Mutating a minibinder against a phosphotyrosine phosphatase domain protein

The target is a phosphotyrosine protein phosphatase I domain-containing protein, possibly just one domain of it, with this sequence: MIKGTRNQLGNVSNRFQTNTKRILAVCSAGLLRSPTTANVLHKEFGFNTRACGSCKEFALIPISEALILWADEIVFVNHDNWFDLDEEEQNLIRDSEITVRILDIPDEHCWGEPDLEKEILSQWKSNKAATNL

Its site consists mostly of loops, with contributions from helix and strand. The starting binder is a helical protein of 66 residues: DSIRRFLANPEQRKATLRFHGDIIGEGQVDRLIRLADRLFEANAGNLSPPTARRAIATLRRAALAQ

All structures and changes in binding here are a model's predictions, not laboratory measurements. Each design is made from, and compared with, the best one so far, called the template.

What does Glu26Ala do in the binder's third helix? The prediction is essentially unchanged. Glutamate only grazes target Ser13 and alanine makes no lasting contact, so there seems little to lose. The template stays.

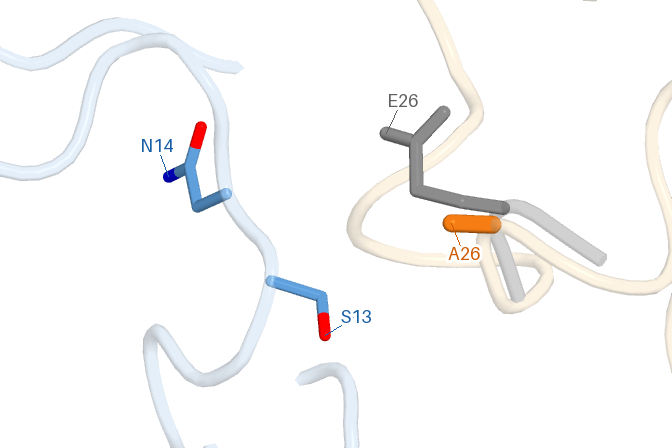
Glu26Ala near target Ser13 and Asn14, with the old side chain gray, the new one orange and target residues blue. Dashes in these pictures mark polar contacts in a single prediction; some don't hold up in repeat predictions, and the text doesn't count them.

How do Arg5Asn and Arg53Ser fare together? The design is a poorer predicted binder. In the first helix, binder Arg5 lies against target Leu32, forms a salt bridge with target Asp107 and hydrogen-bonds to the backbone of target His109. The shorter, neutral asparagine keeps none of this, whereas serine in the fourth helix still touches target Phe58. That points to position 5, though the pair cannot prove it.

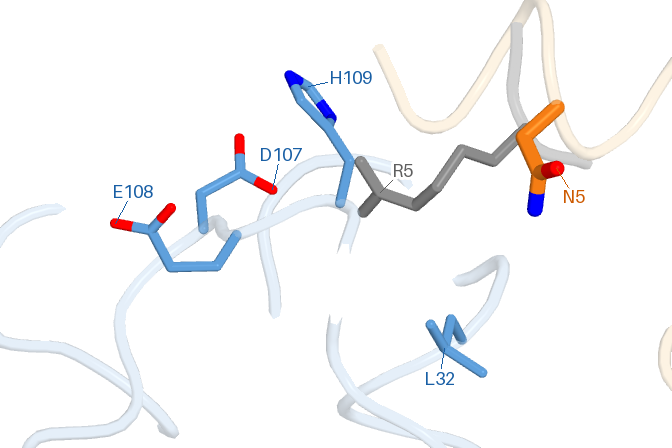
Arg5Asn with target Leu32, Asp107, Glu108 and His109.

What about Arg60Leu, in the fourth helix? It comes out far behind in the prediction. The arginine hydrogen-bonds to the backbone of target Lys56, Glu57 and Ala59 and rests on target Leu60 and Pro62. Leucine retains only the contact with target Leu60. This loop probably needs a long side chain that can donate hydrogen bonds.

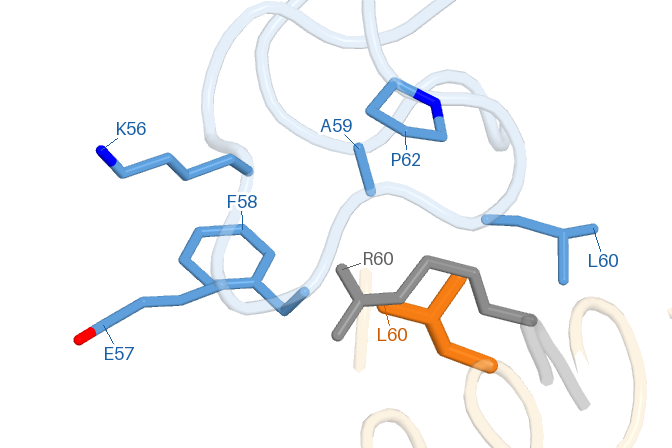
Arg60Leu beside the target loop from Lys56 to Pro62.

What happens with Ala15Gly and Phe19Gln, both in the second helix? The design is more likely to bind, by the model, and becomes the template. Alanine sits against target Trp111, which glycine scarcely reaches. Glutamine keeps phenylalanine's contacts with target Pro35, Ala38 and Asn39 but gives up target Phe16, Arg50 and Ala51. Less bulk may let the helix settle more comfortably, although neither mutation can be credited alone.

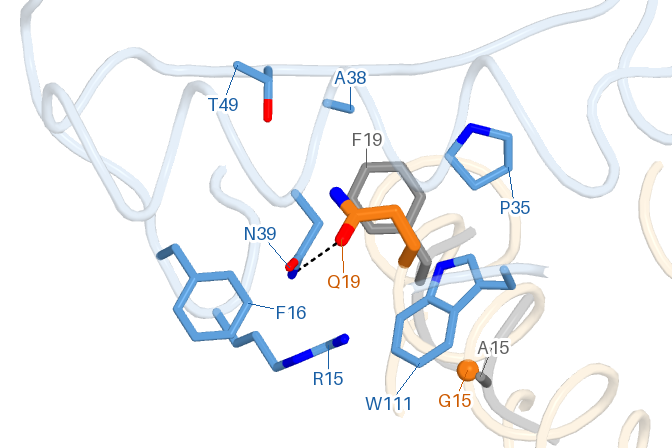
Ala15Gly and Phe19Gln with target Phe16, Pro35, Ala38, Asn39 and Trp111.

How does Gly15Ile compare with this template? It is a poorer predicted binder. Isoleucine restores packing against target Trp111, but binder Gln19 loses target Asn39, and binder Ile23 loses target Asn7 and Gln8. A branched side chain here may prop the rest of the helix away.

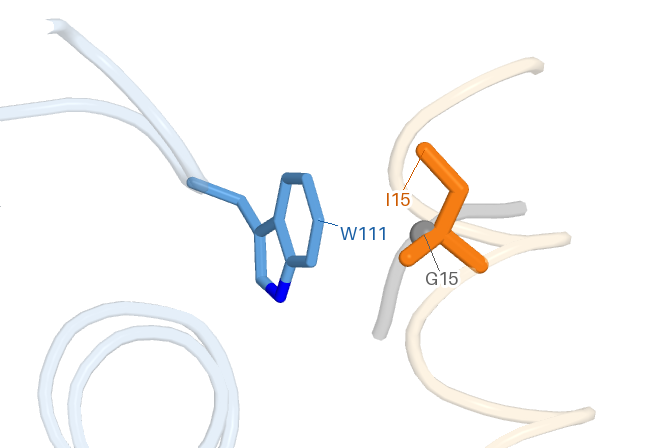
Gly15Ile next to target Trp111.

What follows from Arg18Pro, in the same helix? By the model, binding is far less likely. Neither residue holds a steady contact here, yet the binder shifts, losing hydrogen bonds from its Thr16 to target Leu31 and from its Ile23 to target Asn7. Proline lacks the amide hydrogen a helix relies on and probably distorts this one.

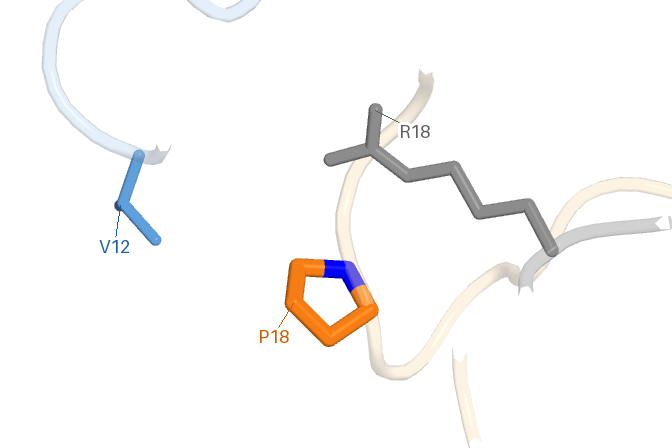
Arg18Pro near target Val12, with the old binder laid onto the new pose.

Where does Thr16Leu, also in the second helix, leave the design? Far behind in the prediction. Threonine both touches target Leu31 and hydrogen-bonds to its backbone. Leucine adds target Pro35 but cannot make that bond, and the binder's first helix loses contacts with target Leu32 and Asp107. Extra nonpolar surface apparently cannot replace a well-placed hydroxyl.

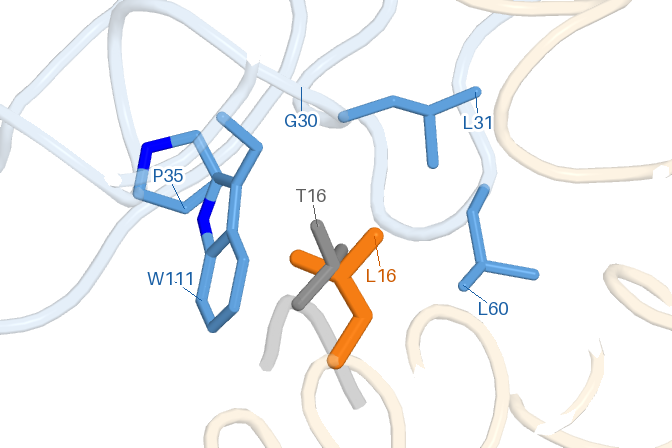
Thr16Leu among target Gly30, Leu31, Pro35, Leu60 and Trp111.

What does Ile24Tyr do farther along that helix? It gives a much poorer predicted binder. Isoleucine brushes target Asn7 and Ile61, and tyrosine only the latter. Binder Ile23 loses its backbone hydrogen bond to target Asn7, while contacts appear elsewhere. These changes do not readily explain so large a drop.

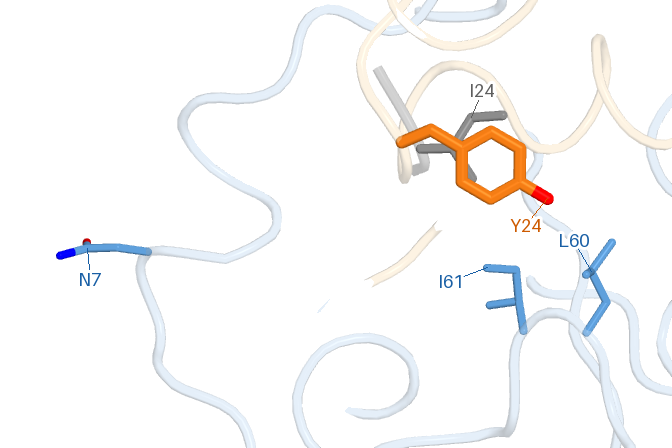
Ile24Tyr with target Asn7, Leu60 and Ile61.

How does Gln19Ala fare? It comes out about level in the prediction, and the template keeps glutamine. Alanine holds on to target Pro35 but not Ala38 or Asn39, while binder His20 gains a hydrogen bond to the backbone of target Ala51. Glutamine's extra reach seems dispensable.

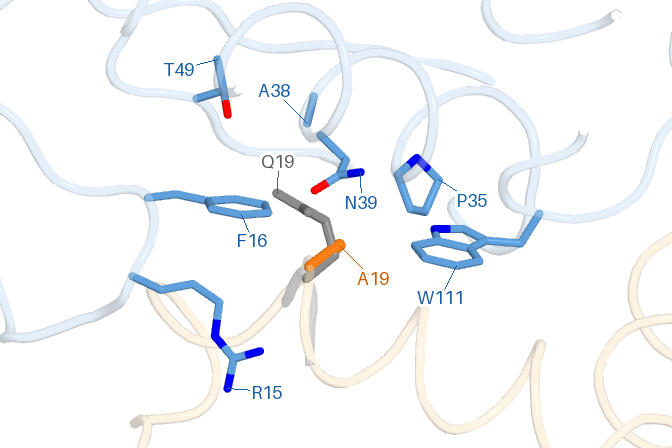
Gln19Ala facing target Pro35, Ala38 and Asn39.

What about Ala57Leu, in the fourth helix? The design is a better predicted binder and becomes the template. Alanine has no stable partner, and leucine only skims target Glu57. So light a touch hardly explains the gain, though leucine may help fill the rim of the interface.

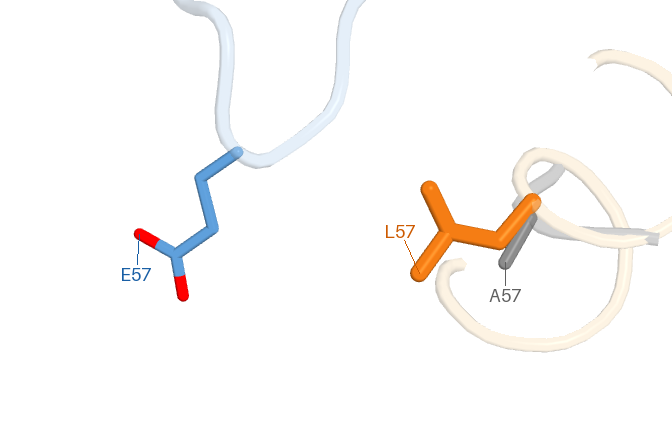
Ala57Leu beside target Glu57.

What is the effect of Gln19His? The design comes out behind in the prediction. Histidine keeps target Ala38 and Asn39 but trades target Pro35 for Phe16. Since alanine is tolerated, and the original phenylalanine left in a design that improved, a rigid ring may fit poorly here.

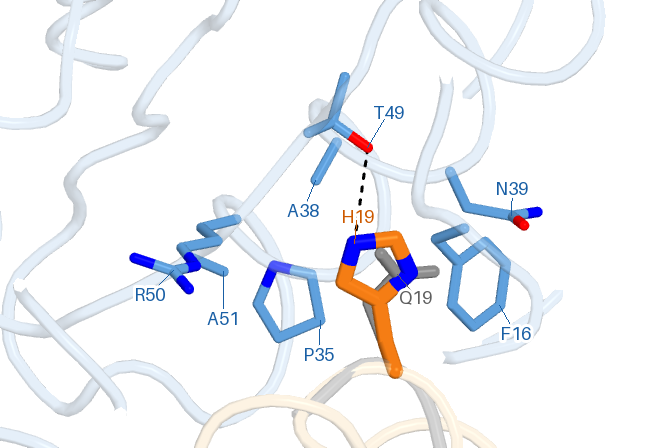
Gln19His with target Phe16, Pro35, Ala38 and Asn39.

How do His20Tyr and Ile23Glu act together in the second helix? The design is less likely to bind, by the model. Tyrosine touches more of the target and keeps histidine's hydrogen bond to the backbone of target Gly30, but loses the one to target Ala51. Glutamate gains a salt bridge with target Arg50 while giving up isoleucine's contacts with target Asn7, Gln8 and Leu67. Either mutation could be responsible.

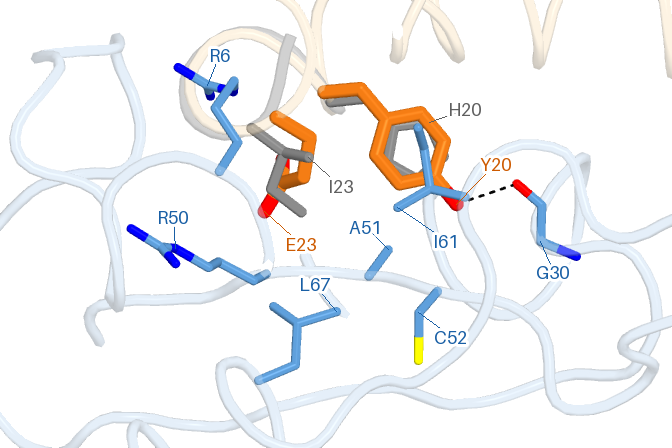
His20Tyr and Ile23Glu with target Gly30, Arg50, Ala51, Ile61 and Leu67.

What does Thr16Asn do? It makes a much poorer predicted binder. Asparagine preserves both the packing and the hydrogen bond at target Leu31 and adds a bond to the backbone of target Gly30, so the contacts leave the result unexplained. Taken with leucine, it suggests that threonine's compact shape matters as well as its polarity.

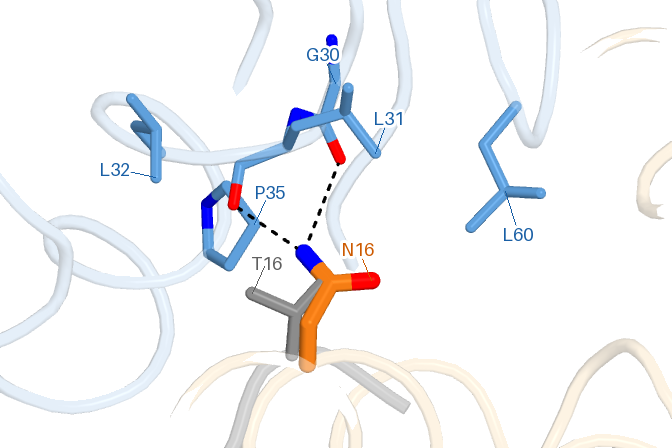
Thr16Asn with target Gly30, Leu31, Leu32 and Pro35.

What happens with Arg53Ser alone? Predicted binding is about the same, and the template stays. Arginine rests on target Phe58, while serine this time has no lasting contact. Although the template has since changed, this suggests that Arg5Asn caused the earlier pair's decline.

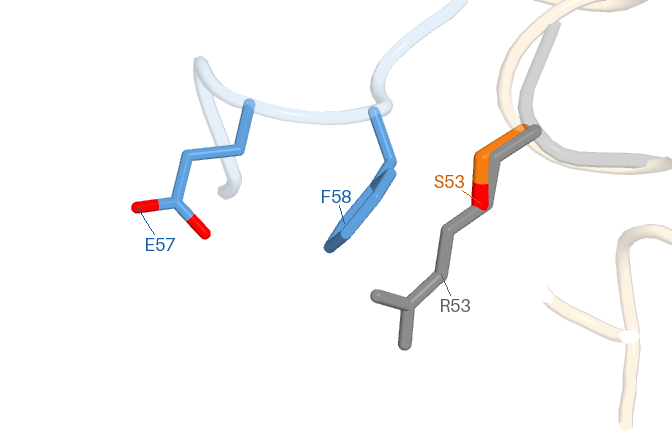
Arg53Ser near target Glu57 and Phe58.

And Arg53Val? It is about as likely to bind, by the model, so arginine remains. Valine keeps the contact with target Phe58, and binder Ile56 picks up target Leu60. Position 53 appears to need neither charge nor length.

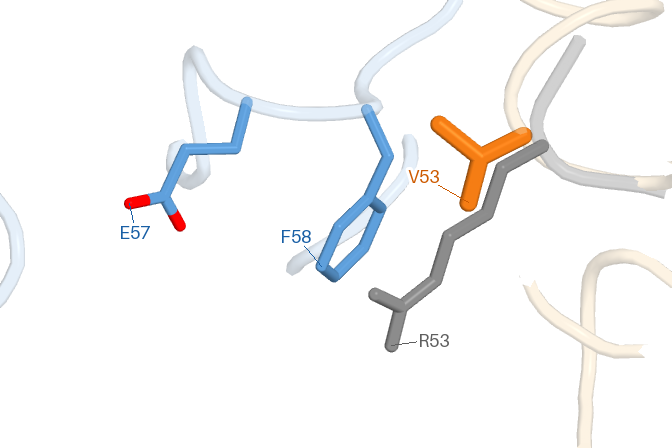
Arg53Val near target Glu57 and Phe58.

How does Leu59Pro fare in the fourth helix? It falls far behind in the prediction. The leucine lies against target Leu60, but with proline the model cannot place the binder reliably, so no new contacts can be read. A disrupted helix is a plausible cause.

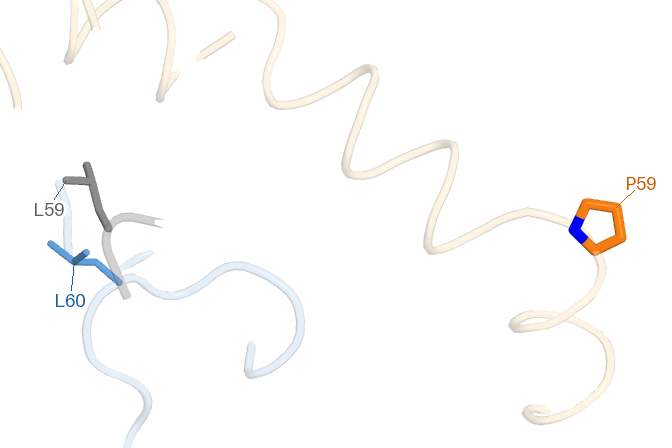
Leu59Pro near target Leu60, with the variant laid onto the earlier design's pose.

What comes of pairing Gln19Phe with Ile23Glu? The design is far less likely to bind, by the model. Phenylalanine adds target Ala51 to glutamine's contacts. Glutamate again sheds much of isoleucine's packing and pairs with target Arg50, and now binder Asp22 loses its own salt bridge to that arginine. Competing acids and a bulky ring may both contribute, but their effects cannot be separated.

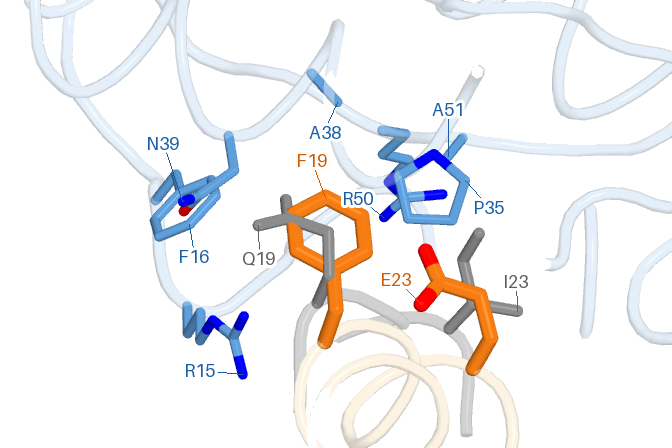
Gln19Phe and Ile23Glu with target Pro35, Ala38, Asn39, Arg50 and Ala51.

What does Gln12Ser do, early in the second helix? It comes out ahead in the prediction and becomes the template. Glutamine by now only grazes target Leu32 and Trp111, whereas serine hydrogen-bonds to the backbone of that tryptophan. Binder Arg5 and Asn9 gain target Cys110, and binder Phe6 gains target Leu32, although binder Ser2 and Arg60 lose some packing. The shorter side chain may let this end of the binder sit closer.

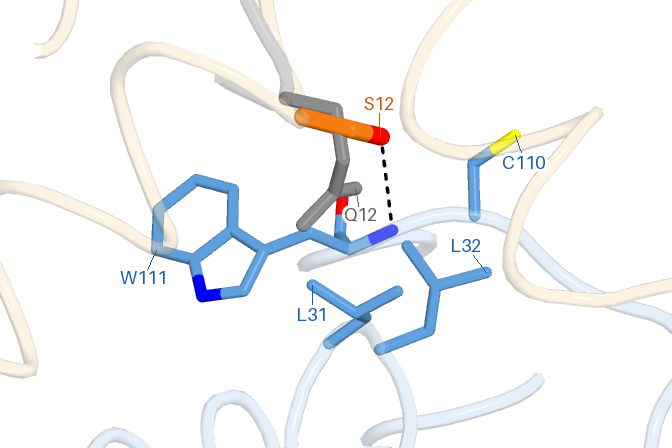
Gln12Ser with target Leu31, Leu32, Cys110 and Trp111.

The best design overall carries Gln12Ser, Ala15Gly, Phe19Gln and Ala57Leu. It is a far better predicted binder than the start, with a confidently modelled interface, and its sequence is: DSIRRFLANPESRKGTLRQHGDIIGEGQVDRLIRLADRLFEANAGNLSPPTARRAILTLRRAALAQ

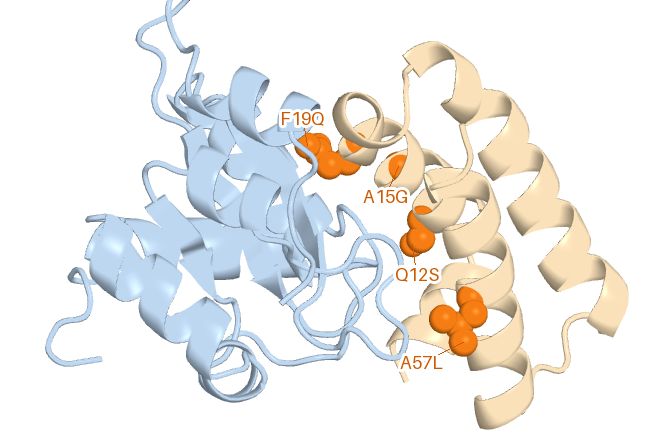
The whole final complex, with the target pale blue, the binder pale orange and side chains that differ from the start as orange spheres.

Against this target, the predictions favor side chains sized to hydrogen-bond with loop backbone: serine at binder position 12 for target Trp111, threonine at 16 for target Leu31, and arginine at 60 for target Lys56 and Ala59. Arginine at 5, which also pairs with target Asp107, probably belongs with them. Binder His20 and Ile23 seem worth keeping, though they are changed only in pairs, and binder Asp22 already supplies a partner for target Arg50.

The predictions also favor leucine at binder position 57, isoleucine at 24, glycine at 15, and glutamine or alanine at 19, while 53 accepts arginine, serine or valine. They disfavor bulk at 15, rings at 19 or 24, larger residues at 16, combinations containing glutamate at 23, and proline within the helices that meet the target.